Side-chain swaps in a nanobody against carboxylesterase 2

Target, carboxylesterase 2: MAEPVEIDRAAVRWTRQDEALPLLVLLHGYGSDERDLFSLVPFLPEGVTVASLPAPLGAPWPMPGRSWYPIDELERRDPASVTAAAEAVLRWLDAEAADAPSIALLGFSQGASVALQTAREDPARIAAVVNLSGYAAPGDLPGDAALRERRTPVFWGRGSRDDVIPPALIVHTAQWLPEHSELTGRVYPGLTHSVSEEELADVRRFLDGWLDGLQAPAPEDPLDG

Starting nanobody, numbered sequentially along the chain: QVQLVETGGGLVQPGGSLRLSCTASGFHLVLYNMNWVRQAPGKGLEWLSLILSMSSIASYADSVKGRFTISRDNAKNTLYLQMNSLQPDDTAVYFCARSKDNSFSRDVDLLDHWGQGTQVTVSS

The predicted pose of the binder on its target:
């Protein structure tokens, strides 16, 4: 069983905190920190509170930045460590976002895998996931049955030239996500292990759909024509 | 319009330090691999360092490894090069440049947007 980890609450970067607004939580990649994805707020919808979380571990010396879970020298990713990171996110949500009317997660790379794992750990808590260049960790989790029924909206974007995510995990994720989500997805030609402005525009449209779903549509007026 | 503007060059004594800045406009630095390159008098372009998009992960030419540090401040949309233990053969015009198609290559021909450069002179 992986040792519990904790989010440094003092290091979280926030836009204006407003408990009446939906919450979008950002989970950065390996070797990054809470500031990188937070710099992308101008591409994200208005009308949300954004919180960018620092990963709980330091990257292995001498690498800078933070890490959600270890990646060993064989590039293996232990699902139990991904779960420990997801549990830290859920505890942070309990402490800091108990009153948020809806919560979506956006992650890049390692952080995207944690975002998916978080939705698997507590499917009712997470209304949407943006998976940028991440993967679904192999293995069954108790929440997976609920995800198959709920079909939580998930956006999955990745680059056609991304050689960082192992192909076996891409294949697994391509098989797993359609069964456990309402999947919107795209492979971006020529994109490496990164994020493009074109992808961010697609992400914004996806998140607009989440926000539109929080407002009950007006009853259709049969006389509008 | 994509623009890169270097500042912070100047005259420094051997063994000294300088920090160069490169302020970007027209794009977000965090989305791109960013580079420092220099050109010594009468010499060709020498690639020095790269910082990867979406992270703080960096690489360095052997000639500067351990003395120079690349970093990025996303809030200011500014790239930095901290230069320590400067010697006379570090005298050059220093450029920041963006990688074409987010290439990892050290090949300066794969850099598609350049600043105008800032002069660094190391002399007693």
């Amino acid at each position: 069983m992986a040792e519990p980890v904790e989010i440094d609450r003092a290091a979280v970067r926030w836009t204006r905190q407003d408990e009446a607004l939906p919450l979008l939580v950002l989970l950065h990649g390996y070797g990054s920190d809470e500031r990188d994805l937070f710099s992308l707020v101008p591409f994200l919808p208005e009308g949300v509170t954004v919180a960018s979380l620092p990963a709980p571990l330091g990257a292995p010396w001498p690498m800078p930045g933070r890490s959600w879970y270890p990646i060993d020298e064989l590039e293996r990713r232990d699902p139990a460590s991904v779960t420990a990171a997801a549990e830290a996110v859920l505890r942070w949500l309990d402490a800091e976002a108990a009153d948020a009317p809806s919560i979506a997660l956006l992650g890049f790379s390692q952080g995207a895998s944690v975002a998916l794992q978080t939705a698997r750990e507590d499917p009712a808590r997470i209304a949407a996931v943006v998976n940028l260049s991440g993967y679904a960790a192999p293995g069954d989790l108790p929440g997976d049955a609920a995800l198959r029924e709920r079909r939580t909206p998930v956006f999955w974007g990745r680059g056609s030239r991304d050689d960082v995510i192992p192909p076996a995990l891409i294949v697994h994720t391509a098989q797993w996500l359609p069964e456990h989500s309402e999947l919107t997805g795209r492979v971006y030609p020529g994109l490496t292990h990164s994020v493009s402005e074109e992808e961010l525009a697609d992400v914004r449209r996806f998140l607009d759909g989440w926000l539109d779903g929080l407002q009950a549509p007006a009853p259709e007026d049969p006389l509008d024509g | 319009q994509v623009q890169l503007v270097e500042t912070g060059g100047g005259l420094v004594q051997p063994g000294g330090s300088l920090r160069l800045s490169c302020t970007a406009s027209g794009f977000h630095l965090v989305l791109y691999n960013m580079n420092w390159v220099r050109q010594a008098p009468g010499k060709g372009l020498e690639w020095l360092s790269l910082i990867l998009s979406m992270s703080s992960i960096a690489s360095y030419a052997d000639s500067v490894k351990g003395r120079f540090t690349i970093s990025r401040d996303n809030a200011k949309n500014t790239l930095y090069l901290q230069m320590n233990s400067l010697q006379p053969d570090d005298t050059a015009v220093y450029f920041c440049a963006r990688s074409k198609d987010n290439s990892f290559s050290r090949d300066v021909d794969l850099l598609d947007h350049w600043g105008q450069g800032t002069q660094v002179t190391v002399s007693s």

Every structure and outcome described here was computed, and none came from a laboratory measurement.

Mutant 1. The double swap Leu31Phe/Ser53Asn greatly reduced predicted binding. In the parent sequence, Leu31 in the binder's CDR1 loop lay against the target's hydrophobic Leu40, Val195 and Leu200, while Ser53 in CDR2 formed a hydrogen bond with target Ser194. The mutant could not be placed reliably on the target. Both replacements were larger and may have crowded the interface, but their effects could not be separated, and neither was kept.

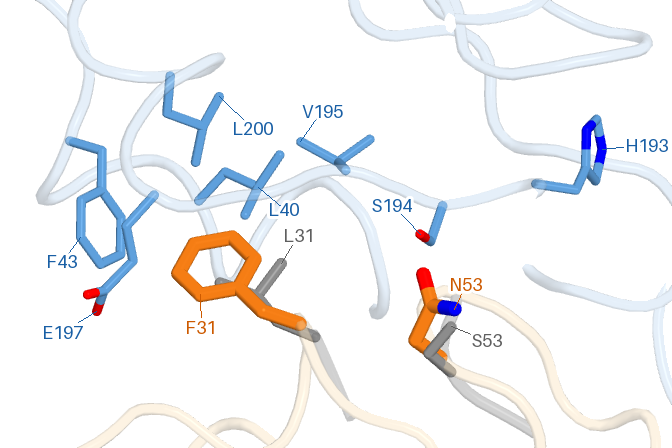
Leu31Phe/Ser53Asn is shown with old side chains in gray, new ones in orange, and target residues, including Leu40, Ser194, Val195 and Leu200, in blue. In every panel, a dashed line is a polar contact in that particular model; the discussion ignores those that don't recur across predictions.

Mutant 2. With Ile57Arg in CDR2, predicted binding was essentially unchanged. The isoleucine had touched target Gly31 and Met63, whereas arginine retained only Met63. Its long hydrocarbon stem may have stood in for isoleucine beside the methionine, but the positive charge found no partner. The parent sequence stayed as it was.

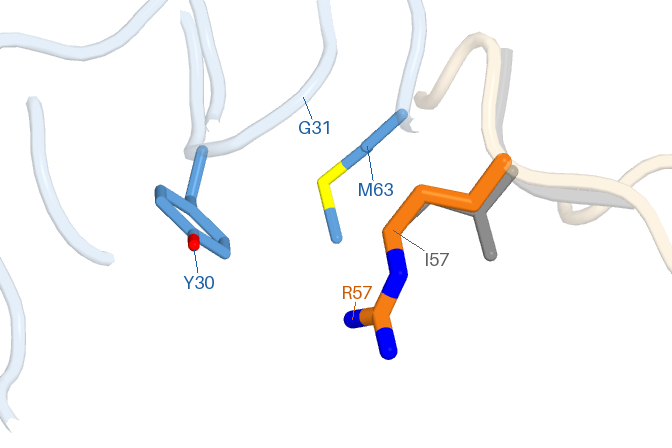
Ile57Arg is shown with target Tyr30, Gly31 and Met63.

Mutant 3. Predicted affinity was lower after Ser56Ile, also in CDR2. The serine had rested against target Pro64 and shared a backbone-to-backbone hydrogen bond with target Gly31. Isoleucine preserved both and also reached target Gly65, yet binder Val30 lost its contact with target Asp36. A side chain branching so close to the backbone may have nudged the binder out of position. The swap was dropped.

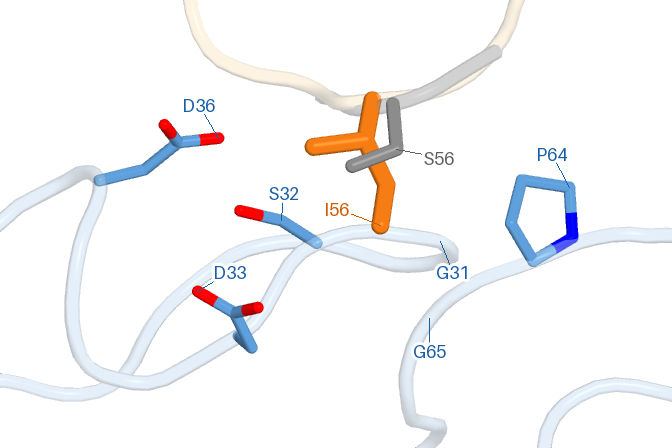
Ser56Ile appears near target Gly31, Asp36, Pro64 and Gly65.

Mutant 4. Ser56Gly was expected to give a much weaker binder. No dependable model of the complex emerged, leaving the fate of the contacts with target Gly31 and Pro64 unknown. Glycine can still make backbone hydrogen bonds, but it offers no side chain for packing and may have made CDR2 too flexible. The parent sequence was retained.

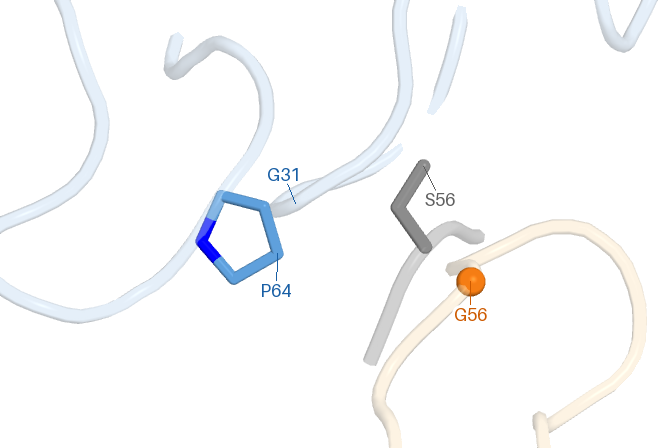
Ser56Gly is overlaid on the parent sequence's pose, beside target Gly31 and Pro64.

Mutant 5. Val30Tyr, in CDR1, lowered predicted affinity sharply. The compact valine had sat against Asp36 in a target helix, and with tyrosine in its place the binding arrangement became uncertain. A plausible reading is that there was too little room beside the helix for an aromatic ring. Valine stayed.

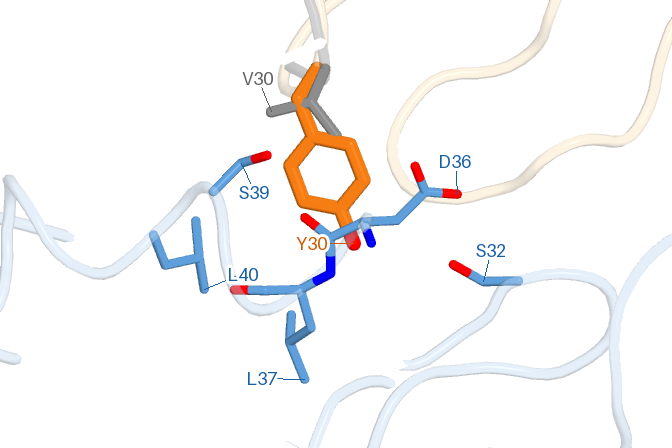
Val30Tyr is drawn with target Asp36, Leu37, Ser39 and Leu40.

Mutant 6. Predicted binding was greatly reduced by Ser53Tyr in CDR2. The serine had hydrogen-bonded to target Ser194, whereas the mutant had no trustworthy fit to the target. Tyrosine also carries a hydroxyl, but holds it much farther from the backbone on a rigid ring, probably too far for a site that accommodated serine. The swap was discarded.

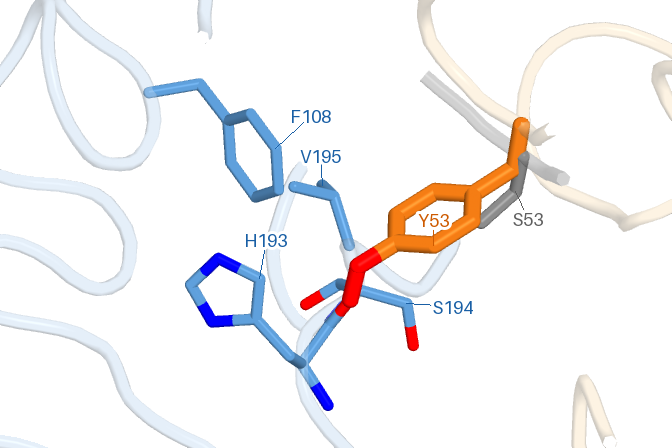
Ser53Tyr is shown among target Phe108, His193, Ser194 and Val195.

Mutant 7. Ser56Gln was expected to give a stronger binder. Glutamine kept the backbone hydrogen bond with target Gly31 and the contact with Pro64, and added a hydrogen bond to target Asp33. In CDR3, binder Asn102 also gained a hydrogen bond to target Ser194. An amide on a flexible arm is well suited to reaching a carboxylate, so the benefit may have come from that bond, from the adjustment in CDR3, or from both. This mutant became the parent sequence.

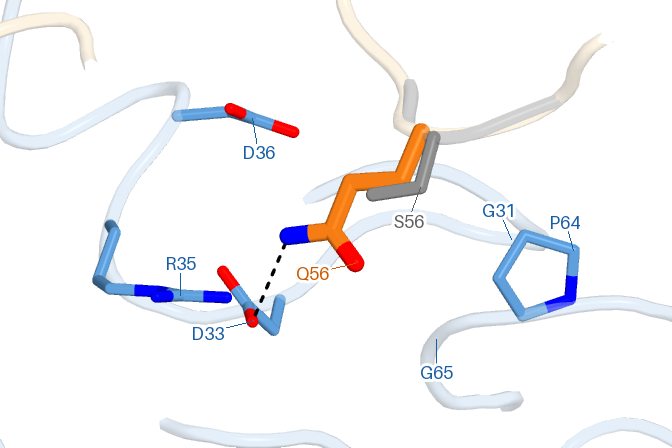
Ser56Gln appears with target Gly31, Asp33 and Pro64.

Mutant 8. After Gln56Asn, predicted affinity was far lower than that of the new parent sequence. Asparagine made the same set of contacts as glutamine, hydrogen-bonding to target Gly31 and Asp33 and touching Pro64, so the contacts did not explain the drop. Being one methylene shorter, it might have made them only under strain. Glutamine was retained.

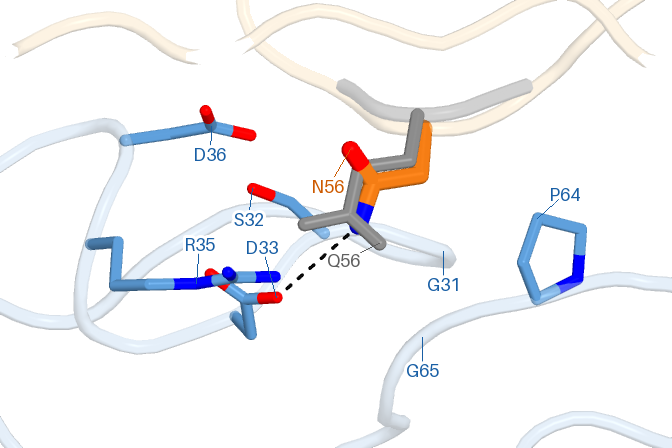
Gln56Asn is drawn beside target Gly31, Ser32, Asp33 and Pro64.

Mutant 9. The CDR1 swap Leu31Ile left predicted binding about the same. In the current parent sequence, Leu31 contacted target Val195 and Leu200, and its backbone hydrogen-bonded to target Ser194. Isoleucine kept that bond and the Val195 contact while trading Leu200 for target Ser196. The site apparently tolerated a differently branched aliphatic side chain of equal size, but the swap was not carried forward.

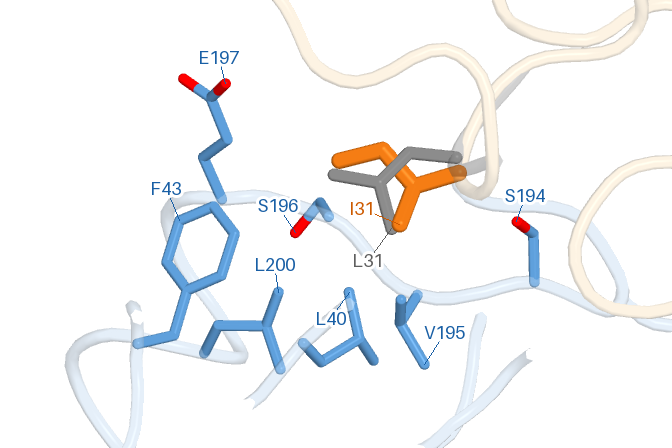
Leu31Ile is shown with target Ser194, Val195, Ser196 and Leu200.

Mutant 10. Ser53Arg/Ser55Arg, a pair of swaps in CDR2, made predicted affinity much lower. Binder Ser53 had supplied a hydrogen bond to target Ser194, while Ser55 had only grazed target Tyr30, Gly31, Ser32 and Asp36. The mutant could not be positioned with any certainty. Crowding at position 53 would fit the earlier results there, although the second arginine, or repulsion between the two, could also have been responsible. Both serines stayed.

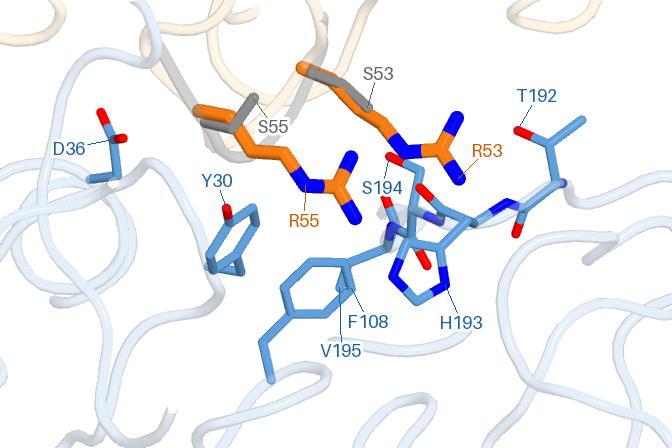
Ser53Arg/Ser55Arg is superimposed on the parent sequence's pose, with target Tyr30, Asp36, Phe108 and Ser194.

Mutant 11. With Ser55Gln, predicted binding was reduced. In place of serine's glancing contacts, glutamine formed a hydrogen bond to the backbone of target Tyr30, so the contacts alone did not account for the loss. Pinning down a long polar side chain and stripping away its water may have cost more than the bond returned. The swap was not kept.

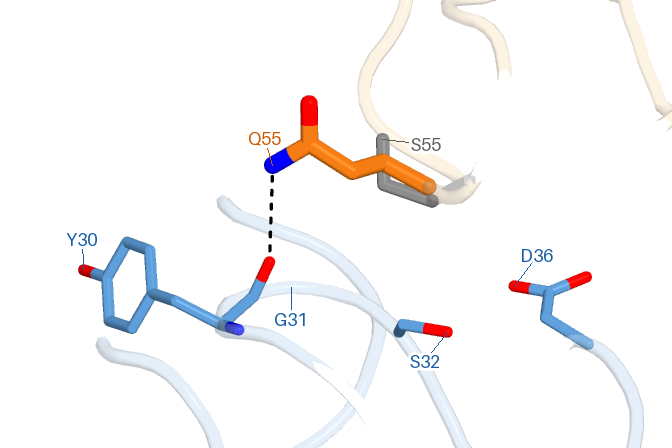
Ser55Gln appears beside target Tyr30, Gly31, Ser32 and Asp36.

Mutant 12. Predicted affinity hardly moved with Ile57Asp. The isoleucine of the parent sequence lay against target Tyr30, Gly31 and Met63. Aspartate held on to Met63 alone, and neighboring binder Gln56 lost its hydrogen bond to target Asp33. Position 57 had now accepted either charge, which suggested that its side chain mattered little and that the Asp33 bond was not essential. Isoleucine remained.

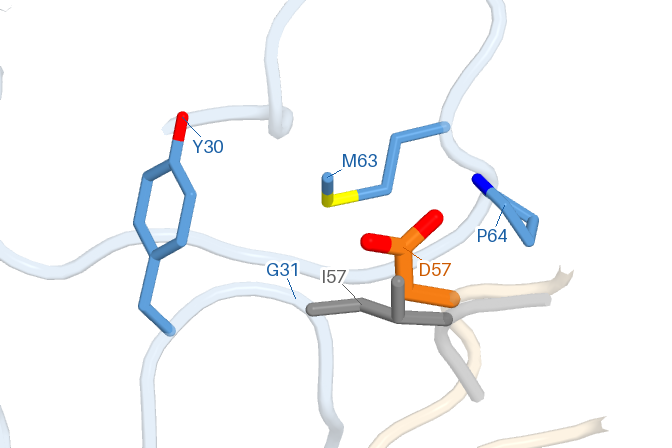
Ile57Asp is drawn with target Tyr30, Gly31, Met63 and Pro64.

Mutant 13. The Val30Arg mutant was expected to be a far weaker binder. Valine's neighbor on the target, Asp36, could in principle have paired with arginine, but no convincing complex was obtained. Taken with the tyrosine result, this suggested that limited space mattered more here than complementary charge. The parent sequence was unaltered.

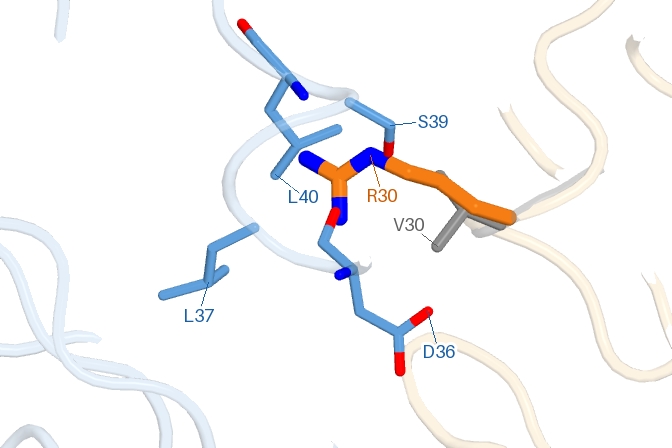
Val30Arg is overlaid on the parent sequence's pose, near target Asp36, Leu37, Ser39 and Leu40.

Mutant 14. Asn33Asp, in the binder's CDR1, improved predicted binding. Neither the old nor the new residue made a lasting contact with the target. Elsewhere, binder Asp101 in CDR3 gained a salt bridge with target Arg161, while the backbone of binder Leu31 lost its hydrogen bond to target Ser194. The effect was presumably indirect, with the new charge perhaps shifting how the binder's loops sat together. This mutant, which also carried Gln56, became the parent sequence.

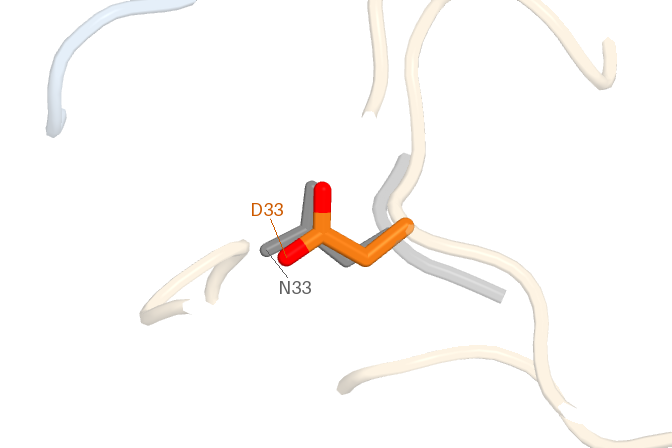
The binder's Asn33Asp swap is shown with no target residue close enough to be drawn.

Mutant 15. For His28Tyr/Gln56Leu, predicted affinity was higher. In CDR1, histidine had touched only Phe43 of the target, whereas tyrosine spanned the helical residues Pro42 and Phe43, both good partners for an aromatic ring. In CDR2, leucine gave up the hydrogen bond to target Asp33, preserved the Gly31 backbone bond and the Pro64 contact, and settled against target Ser32. Binder Val30 also gained a contact with target Leu40. Broader packing may have outweighed the lost bond, but neither swap was tested alone, so neither could be given the credit. Both entered the parent sequence.

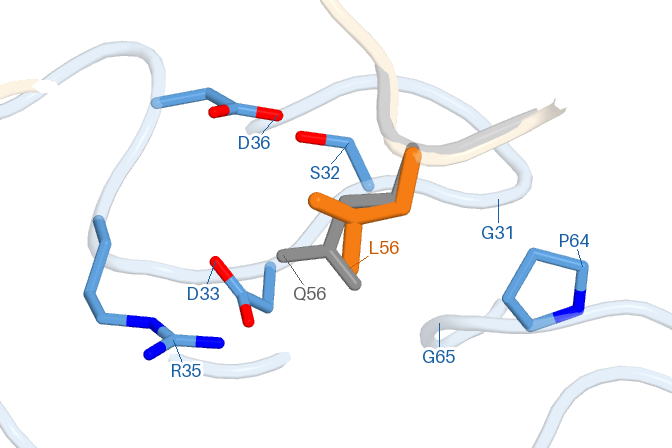
Gln56Leu is shown with target Gly31, Ser32, Asp33 and Pro64.

Mutant 16. The CDR2 swap Met54Leu reduced predicted binding. Methionine had nestled among target Leu40, Phe108 and Val195. Leucine kept the latter two and gained a hydrogen bond from its backbone to target Ser32, but both it and binder Val30 lost touch with Leu40. The longer, more pliable methionine probably filled this hydrophobic site more fully, and it was retained.

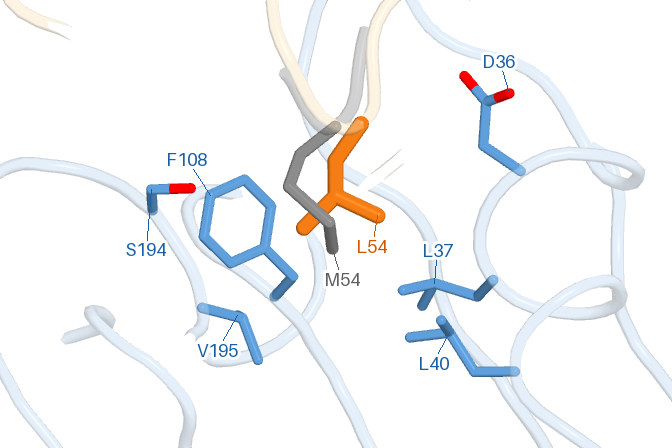
Met54Leu appears among target Leu40, Phe108 and Val195.

The best design overall was mutant 15, which differed from the start by His28Tyr/Asn33Asp/Ser56Leu. Its interface was modelled with confidence, and it was expected to be a much stronger binder than the starting nanobody.

Final sequence: QVQLVETGGGLVQPGGSLRLSCTASGFYLVLYDMNWVRQAPGKGLEWLSLILSMSLIASYADSVKGRFTISRDNAKNTLYLQMNSLQPDDTAVYFCARSKDNSFSRDVDLLDHWGQGTQVTVSS

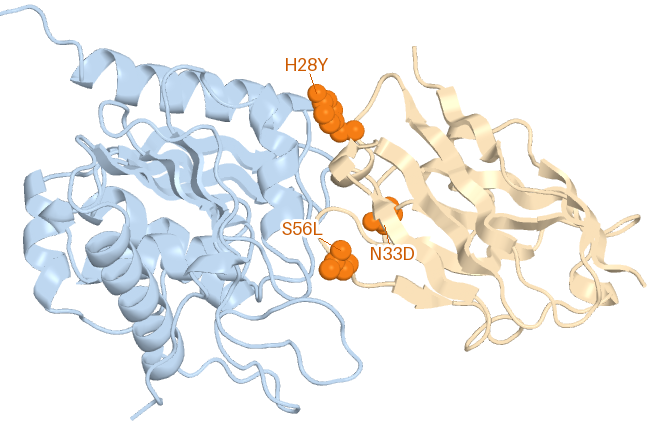
The whole final complex is shown with the target in pale blue, the binder in pale orange, and side chains that differ from the start as orange spheres.

The predictions favored a binder that covered the target's hydrophobic patch of Leu40, Phe108, Val195 and Leu200 with nonpolar side chains of matching size. On the binder, that meant a compact valine at position 30, leucine or isoleucine at 31, and methionine in preference to leucine at 54. Tyrosine at 28, lying over target Pro42 and Phe43, was favored in combination with leucine at 56. Position 56 held target Gly31 through its backbone and fared best with glutamine or, in that combination, leucine, while glycine, isoleucine and asparagine each lowered predicted affinity.

Polar contacts completed the modelled interface. The small binder Ser53 hydrogen-bonded to target Ser194, and the framework residues Arg72 and Asn74, which were never varied, engaged target Asp36. In CDR3, Asn102 bonded to target Thr192 and Ser194, and Asp101 paired with target Arg161 once aspartate occupied binder position 33, itself outside the contact surface. Position 57 was permissive, accepting a hydrophobic, positive or negative side chain.

The predictions argued against bulky residues at binder positions 30 and 53 and against lengthening Ser55. An added hydrogen bond did not reliably raise predicted affinity, and the favored design was one that extended its packing while leaving these apparently tight sites uncrowded.